Engineer: The surface this binder covers runs from a set of loops, across the edge of some strands, to a hydrophobic patch among helices. It belongs to a CatB-related O-acetyltransferase from Mesorhizobium, and the design is a 76-residue minibinder.

Target sequence: MTKSMVAYSDLVVNGPTEIGNDVWIGRRAIIMPGITIGDGAVVGAGSIVTKDVAPYAIVAGNPAKLIRNRFTDDQIARLLAIRWWEWSDEKIIAEQPRFFGPVDAFIAASSAS

Starting binder: SESDRLIMIRNSLKELLKIFPRGKEKEKIEELLKELEKEEGEISEEFEEEFDEFMDYIIEELPDNQIMMFSYIRKN

In silico complex, binder last:
């Protein structure tokens, strides 16, 4: 029982829990039943999540608490509207460097409307 | 597709090298890139485990101002 035992997929989920898009759940995290984890959230490894997690929030601990928000409220609203996880693989690949650059540049390029 | 996923993994690792230009992170990223060159078609379970383990580690080391897309390329 080594490196193959636990990934976020080994997360214990009892009852209806809803996990959004672009969510990273760290190894051995536990999500209580009836919890909603918003798009873009990060759950730290080993965390026990007992309350809903807002979009793009970083939570950790037992019980998990808000560490910080990844972005400002305006940035979060724009990312939720962009919904890049619905893009084709081809588009994601073409835009891939922007995912690793400043979020404002990503938003500007993706929101050109 | 699995070939698109391989491309996205490679691209992500290359972008991470720009963020971690030296140190143990650089060495691990370069190791993963070399191992990925050996993958054909389907990515091996061994690589998947190492990649997932590294991603789980590296997410805590990254700056907060980037999207990074790791959940999208993580094996389900």
């Amino acid at each position: 029982m080594t490196k193959s035992m636990v990934a976020y997929s080994d997360l214990v989920v009892n009852g209806p829990t809803e996990i959004g898009n672009d969510v990273w759940i760290g190894r051995r995290a536990i999500i209580m039943p009836g919890i909603t984890i918003g798009d873009g959230a990060v759950v730290g490894a080993g965390s026990i999540v007992t309350k809903d997690v807002a979009p793009y929030a970083i939570v950790a601990g037992n019980p998990a608490k808000l560490i910080r928000n990844r972005f400002t409220d305006d940035q979060i609203a724009r990312l939720l509207a962009i919904r890049w996880w619905e893009w084709s693989d081809e588009k994601i690949i073409a835009e891939q460097p922007r995912f690793f650059g400043p979020v404002d540049a990503f938003i500007a390029a993706s929101s050109a409307s | 597709s699995e070939s698109d996923r391989l491309i996205m993994i490679r691209n992500s690792l290359k972008e991470l090298l720009k963020i971690f230009p030296r140190g143990k992170e650089k060495e691990k990223i370069e190791e993963l890139l070399k191992e990925l060159e050996k993958e054909e078609g389907e990515i091996s379970e061994e690589f998947e485990e190492e990649f997932d383990e590294f991603m789980d580690y590296i997410i805590e080391e990254l700056p907060d101002n980037q999207i990074m897309m790791f959940s999208y390329i993580r094996k389900n």

How do they fit together?

Analyst: Every structure and outcome here is a computed prediction, with no measurement behind it. The binder's first helix lies against target Ile93, Gln96 and Phe100, and its third against target Trp24 and Arg27. Its closing loop spans both regions and also reaches target Arg70, Trp84 and Phe99. Each variant is built on and compared with the template, meaning the best design so far.

Engineer: Do D56S and M69W favor or disfavor complex formation?

Analyst: They disfavor it in the prediction. In the binder's third helix, Asp56 hydrogen-bonds to target Trp24 and the Arg27 backbone, and serine keeps neither bond. In the loop, tryptophan loses Met69's packing against target Gln96 and Phe100, and the binder shifts. Either change could be responsible.

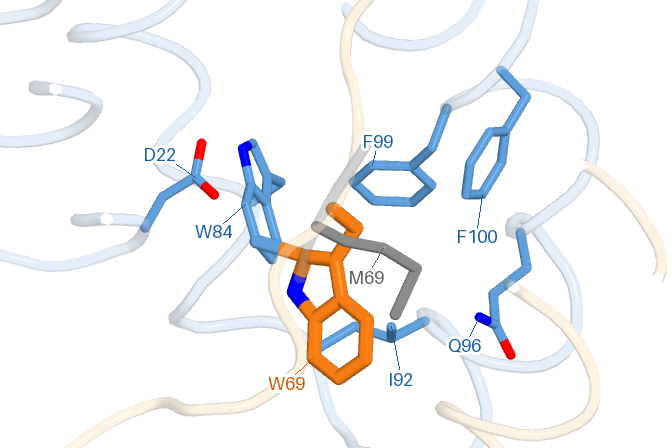
M69W near target Trp84, Ile92 and Phe99, with the old side chain gray, the new one orange and target residues blue. Dashes in these pictures mark polar contacts in a single prediction; the description keeps to bonds found in a majority of the models.

Engineer: What would you expect from N65Y, F70Y and S71Y?

Analyst: Expect much weaker binding. The binder's loop gives up Asn65's backbone bond with target Val103, Phe70's packing against target Trp24 and Phe100, and Ser71's hydrogen bond to target Asp22. The binder repositions, perhaps to accommodate the larger rings, and its Tyr71 ends up against target Trp84.

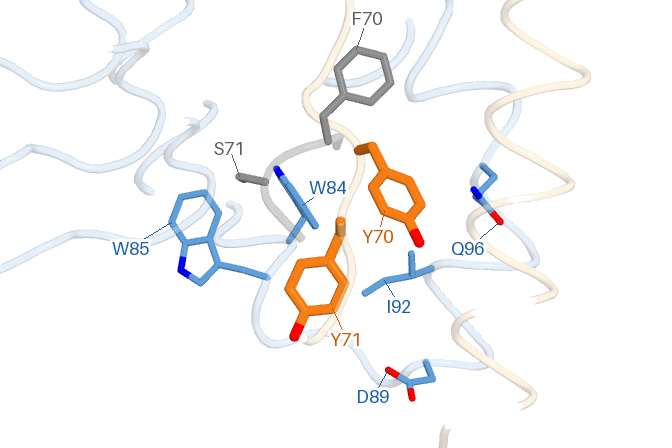
S71Y and F70Y near target Trp84 and Gln96, with the old binder overlaid on the new pose.

Engineer: Do L16Y, Q66E and S71D make a better or a worse binder?

Analyst: A worse one, as modelled. Binder Tyr16 still meets target Phe100, but Glu66 cannot donate the hydrogen bond that glutamine gives that residue's backbone. Binder Asp71 still bonds to target Asp22, though it brings like charges together, which may cost something.

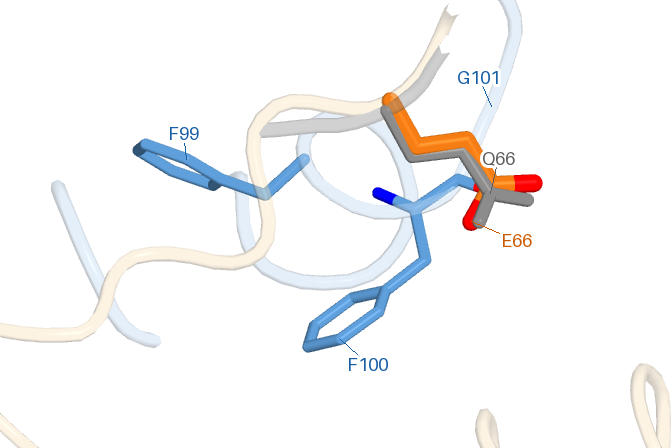
Q66E beside target Phe99, Phe100 and Gly101.

Engineer: Choose a label for L16Q, D64L and Q66E: beneficial, detrimental or neutral.

Analyst: Strongly detrimental, by prediction. The variant cannot be placed reliably, so its contacts are unknown. Leucine cannot form binder Asp64's salt bridge with target Arg68, and glutamine is more polar than binder Leu16, which lies against target Phe100. Both are only possible causes.

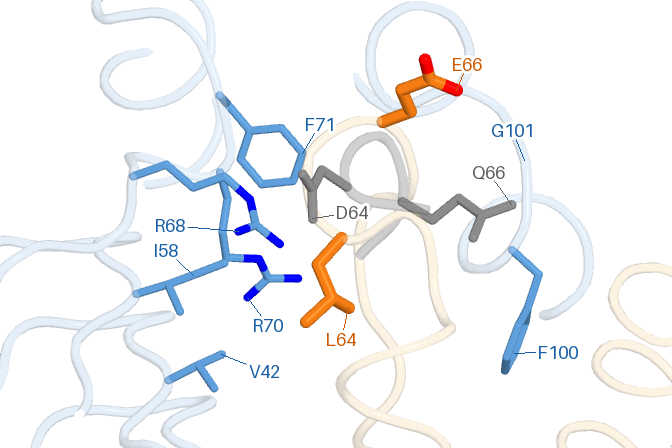
Q66E and D64L overlaid on the template's pose, near target Arg68, Arg70 and Phe100.

Engineer: What happens to affinity with I7L, I67Y and R74L?

Analyst: Predicted affinity falls sharply. Binder Ile67 nestles among target Leu79, Trp84, Phe99, Val103 and Phe106, with backbone bonds to Arg70 and Phe99. Tyrosine only skims the area, suggesting it is too large or polar for the pocket. Binder Leu74 also loses arginine's bond to the target Ile25 backbone, while Leu7 preserves the contact with target Ile93.

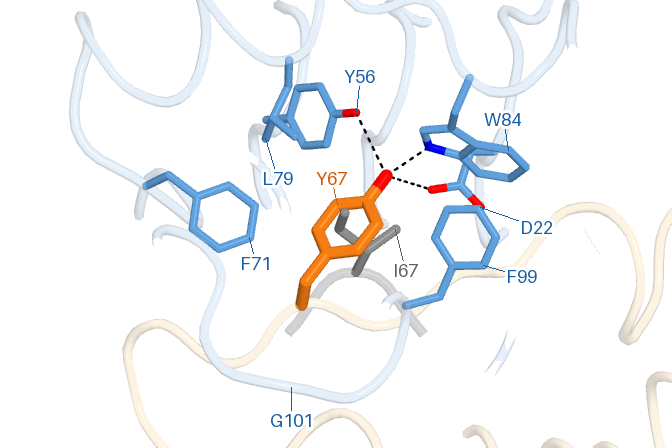
I67Y with target Leu79, Trp84 and Phe99.

Engineer: Would binding suffer with E15D and E53H?

Analyst: Yes, badly, according to the prediction, and no dependable arrangement emerges. Binder Glu15 rests on target Pro97 and Phe100, which a shorter aspartate might not reach. Binder Glu53 only grazes target Arg27. These contacts don't readily explain so large a loss.

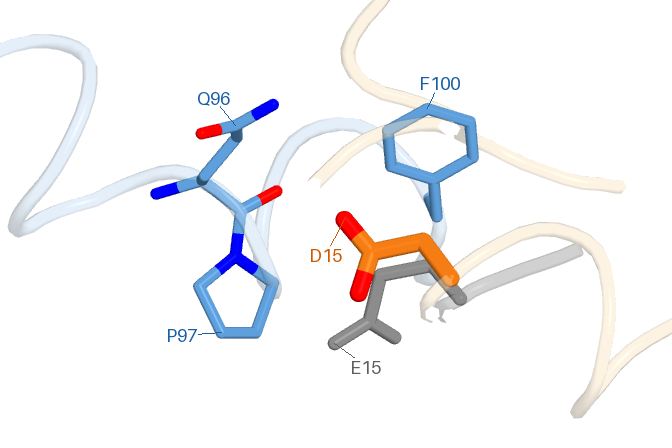
E15D overlaid on the template's pose, near target Gln96, Pro97 and Phe100.

Engineer: Is the complex favored or disfavored by E49A, F70A and R74P?

Analyst: Heavily disfavored, as computed. Binder Phe70 and Arg74 both lie against target Trp24, and their replacements lose that packing as the binder moves. The bond to the target Ile25 backbone goes too, and proline may distort the loop. Binder position 49 hardly reaches target Arg27 either way.

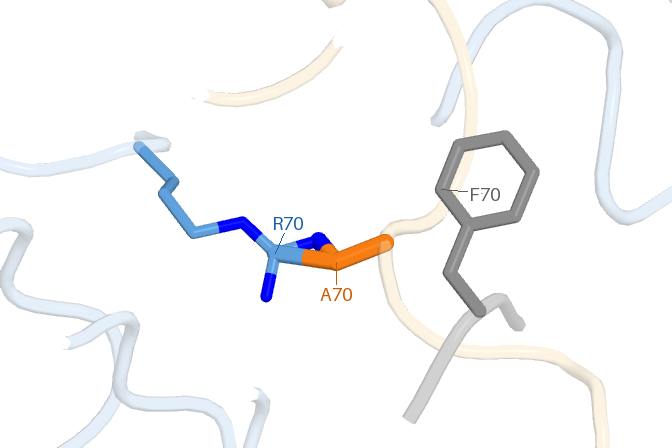
F70A near target Arg70, with the old binder overlaid on the new pose.

Engineer: What should I expect from M68P and R74M?

Analyst: Expect far weaker binding, with no trustworthy placement. Binder Met68 makes a backbone-to-backbone hydrogen bond with target Phe99, which rigid proline, lacking an amide hydrogen, could disrupt. Methionine also cannot reproduce binder Arg74's bond to target Ile25.

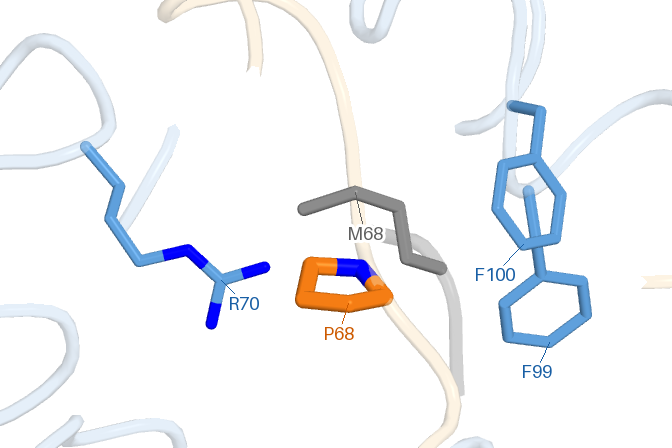
M68P with target Arg70, Phe99 and Phe100.

Engineer: Is the binder better or worse with I7R, N11A and Q66M?

Analyst: Neither; predicted binding stays comparable, and the template stands. Binder position 7 largely leaves target Ile93, while positions 11 and 66 lose side-chain hydrogen bonds to target Gln96 and Phe100. Those contacts may be dispensable, or offset by new ones such as binder Ile59 against target Val42.

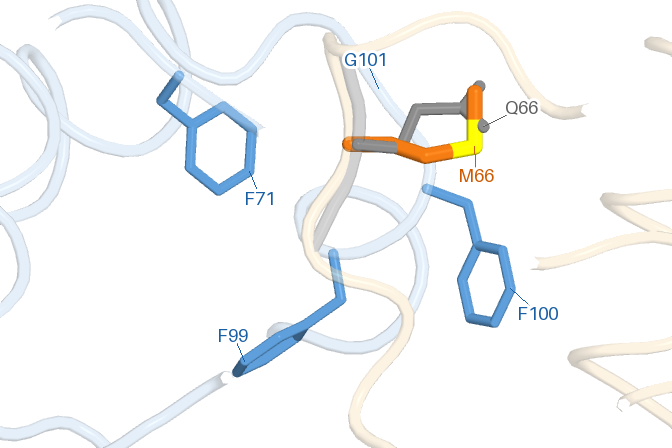
Q66M near target Phe71, Phe100 and Gly101.

Engineer: Are E53P and R74T beneficial, detrimental or neutral?

Analyst: Detrimental, in the model. Binder Thr74 stays against target Trp24 but loses the bond to the Ile25 backbone, probably for lack of reach. Binder Pro53 makes more contact with target Arg27 than glutamate does, but may strain the third helix.

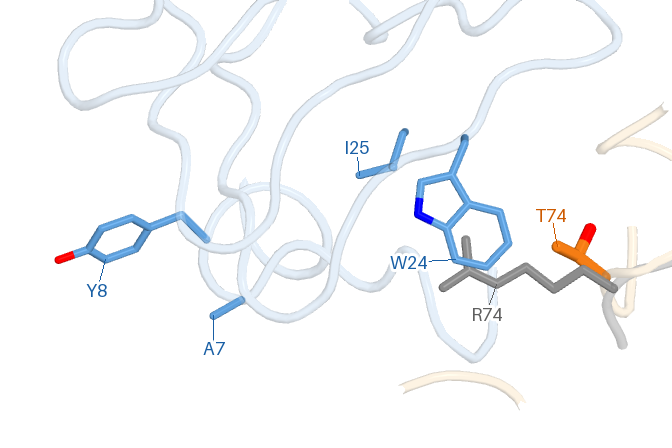
R74T beside target Trp24 and Ile25.

Engineer: How does affinity respond to E60L and I67V?

Analyst: Predicted affinity rises, and this becomes the template. Binder Val67 gives up target Leu79 and Val103 but keeps Trp84, Phe99, Phe106 and the backbone bonds, so a smaller branched side chain appears to fit. Binder Glu60 scarcely meets the target, whereas the backbone of Leu60 bonds to target Arg68. Binder Phe70 also gains a backbone bond to target Asp22. The helix end and loop may settle better, but neither change can be credited alone.

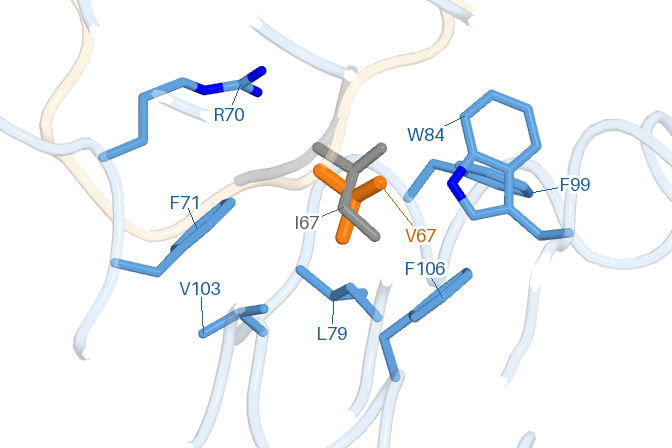
I67V among target Leu79, Trp84, Phe99, Val103 and Phe106.

Engineer: On that template, would binding suffer from E15R, V67H and F70R?

Analyst: Yes, a severe loss is predicted, and the binder's position becomes uncertain. Histidine would bring a polar ring to binder Val67's hydrophobic pocket. Arginine replacing binder Phe70 would put a positive charge beside target Arg70, and position 15 reverses its charge near target Phe100. Any of these could contribute.

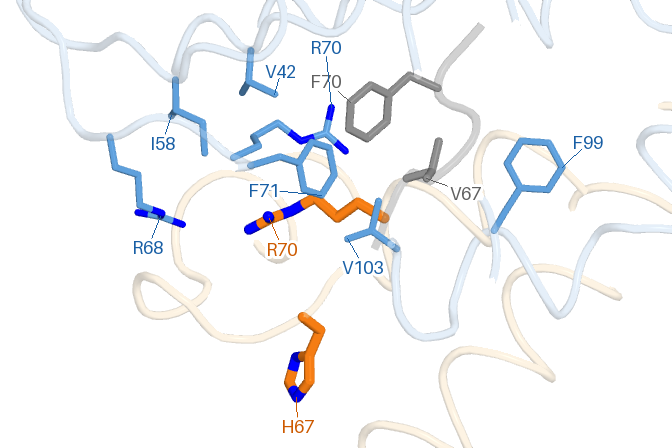
V67H and F70R overlaid on the template's pose, near target Val42, Arg70 and Phe99.

Engineer: Do D64Y and R74K favor complex formation?

Analyst: No, they are predicted to disfavor it. Binder Asp64's salt bridge with target Arg68 disappears, and tyrosine finds no lasting contact. Binder Lys74 retains arginine's contacts with target Trp24 and Ile25. The bridge is the more visible loss, though lysine may also be an imperfect substitute.

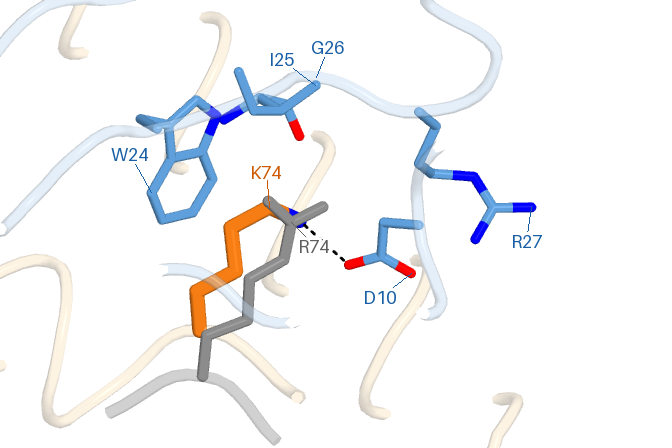
R74K near target Trp24, Ile25 and Gly26.

Engineer: What would you expect with L16F, D52E and I59R?

Analyst: Expect considerably weaker binding. Binder Ile59 sits against target Trp24 and Val42, while arginine keeps only Val42 and brings charge to a nonpolar spot. That is a plausible cause, since binder Phe16 still meets target Phe100 and position 52 remains peripheral.

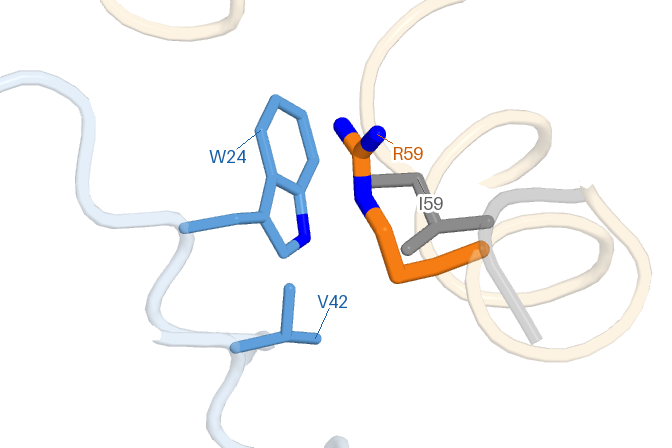
I59R with target Trp24 and Val42.

Engineer: Do D56E and D64Y give a better or a worse binder?

Analyst: A far worse one, by prediction. Binder Glu56 bonds to the target Ala45 backbone instead of Trp24 and Arg27. Serine loses those same bonds, which suggests aspartate's length suits the site. Binder Tyr64 again forfeits the salt bridge with target Arg68, so the blame may be shared.

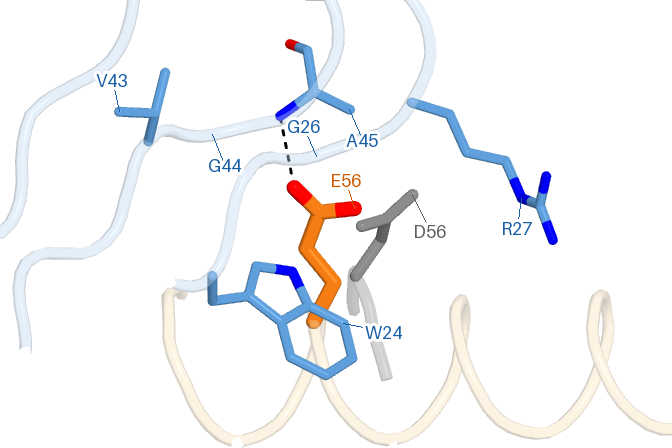
D56E near target Trp24, Arg27 and Ala45.

Engineer: Which label fits Q66F, M69F and R74K?

Analyst: Highly detrimental, as computed. Binder Phe66 and Lys74 keep their predecessors' contacts. Binder Phe69 loses methionine's contact with target Phe100, and neighboring Met68 loses its backbone bond with target Phe99. As with tryptophan, a rigid ring may fit less well than flexible methionine.

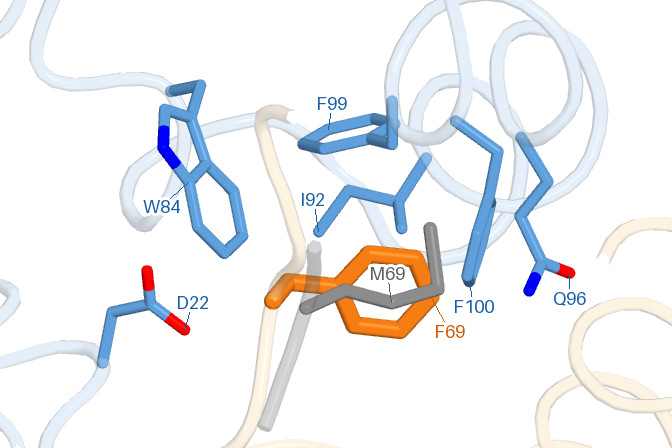
M69F among target Trp84, Gln96, Phe99 and Phe100.

Engineer: What happens to affinity with S12L, L60M and Q66F?

Analyst: Computed affinity rises, and all three changes enter the template. Binder Leu12 drops serine's hydrogen bond to target Gln96 but offers Phe100 a nonpolar neighbor. Binder Met60 keeps the backbone bond to target Arg68 and now reaches Ile58. Binder Phe66 covers target Gly101 as well as Phe100. Better hydrophobic packing is a likely reason, although the contributions cannot be separated. Q66F also appears in the preceding variant, so a poor combination need not rule out each of its members.

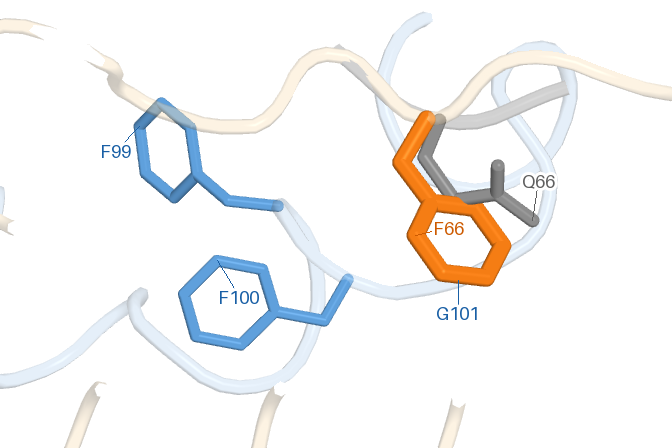
Q66F beside target Phe99, Phe100 and Gly101.

Engineer: Would binding suffer if N65D, M68I and F70Y were added?

Analyst: Yes, modelled binding suffers. Binder Asp65 loosens asparagine's contact with target Arg70 and Phe71. Binder Tyr70 keeps the backbone bond to target Asp22 but no longer packs against it. Binder Ile68 adds contact with target Trp84 and Phe99, apparently too little to compensate.

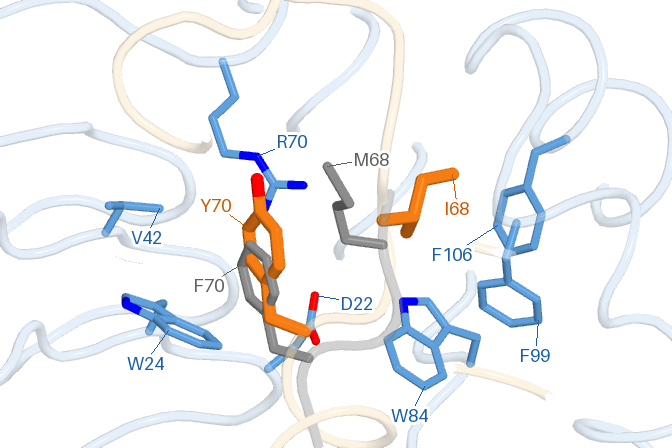
F70Y and M68I with target Asp22, Trp24, Trp84 and Phe99.

Engineer: Is complex formation favored or disfavored by E15N, M69P and F70Y?

Analyst: Strongly disfavored, in the prediction. Binder Asn15 and Tyr70 keep the existing partners, but Pro69 loses methionine's contact with target Gln96. Binder Asn65 also leaves target Arg70 and Phe71, although binder Asp64 regains its salt bridge with target Arg68. Proline may be reshaping the loop; the contacts only partly explain the size of the drop.

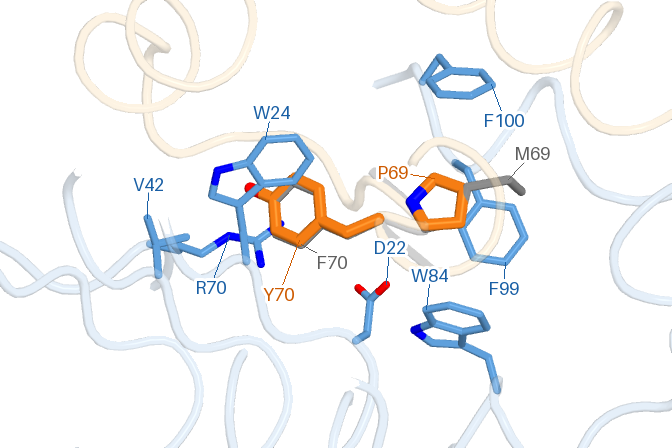
F70Y and M69P with target Trp24, Trp84, Phe99 and Phe100.

Engineer: Which design comes out best overall?

Analyst: The one carrying S12L, E60M, Q66F and I67V relative to the start. It is predicted to bind far better than the starting design, and its interface is modelled with confidence.

Final binder: SESDRLIMIRNLLKELLKIFPRGKEKEKIEELLKELEKEEGEISEEFEEEFDEFMDYIIMELPDNFVMMFSYIRKN

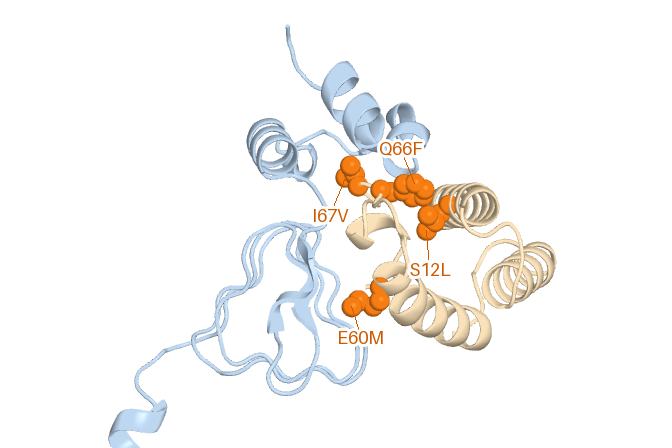
The whole final complex, with the target pale blue, the binder pale orange and the side chains that differ from the start as orange spheres.

Engineer: So what does this target want from a binder?

Analyst: Every variant combines changes, so the preferences are inferences. The predictions favor a binder loop whose backbone bonds to target Arg70, Phe99 and Asp22. Along it, they favor a small branched hydrophobic residue at 67 and flexible methionine at 69, both against target Trp84 and Phe99. Around target Trp24, they favor keeping the binder's Ile59 and Phe70 for nonpolar packing, and its Asp56 and Arg74 for hydrogen bonds. They also favor, as a group, hydrophobic residues at binder positions 12 and 66 beside target Phe100, and at 60 beside target Ile58.

They lean against rings at binder positions 67 and 69, proline in the contact loop, and charge at 59 or 70. Every variant replacing binder Glu15, Leu16 or Asp64 also fares worse. Even conservative changes such as D56E, F70Y and R74K appear only in variants with weaker predicted binding.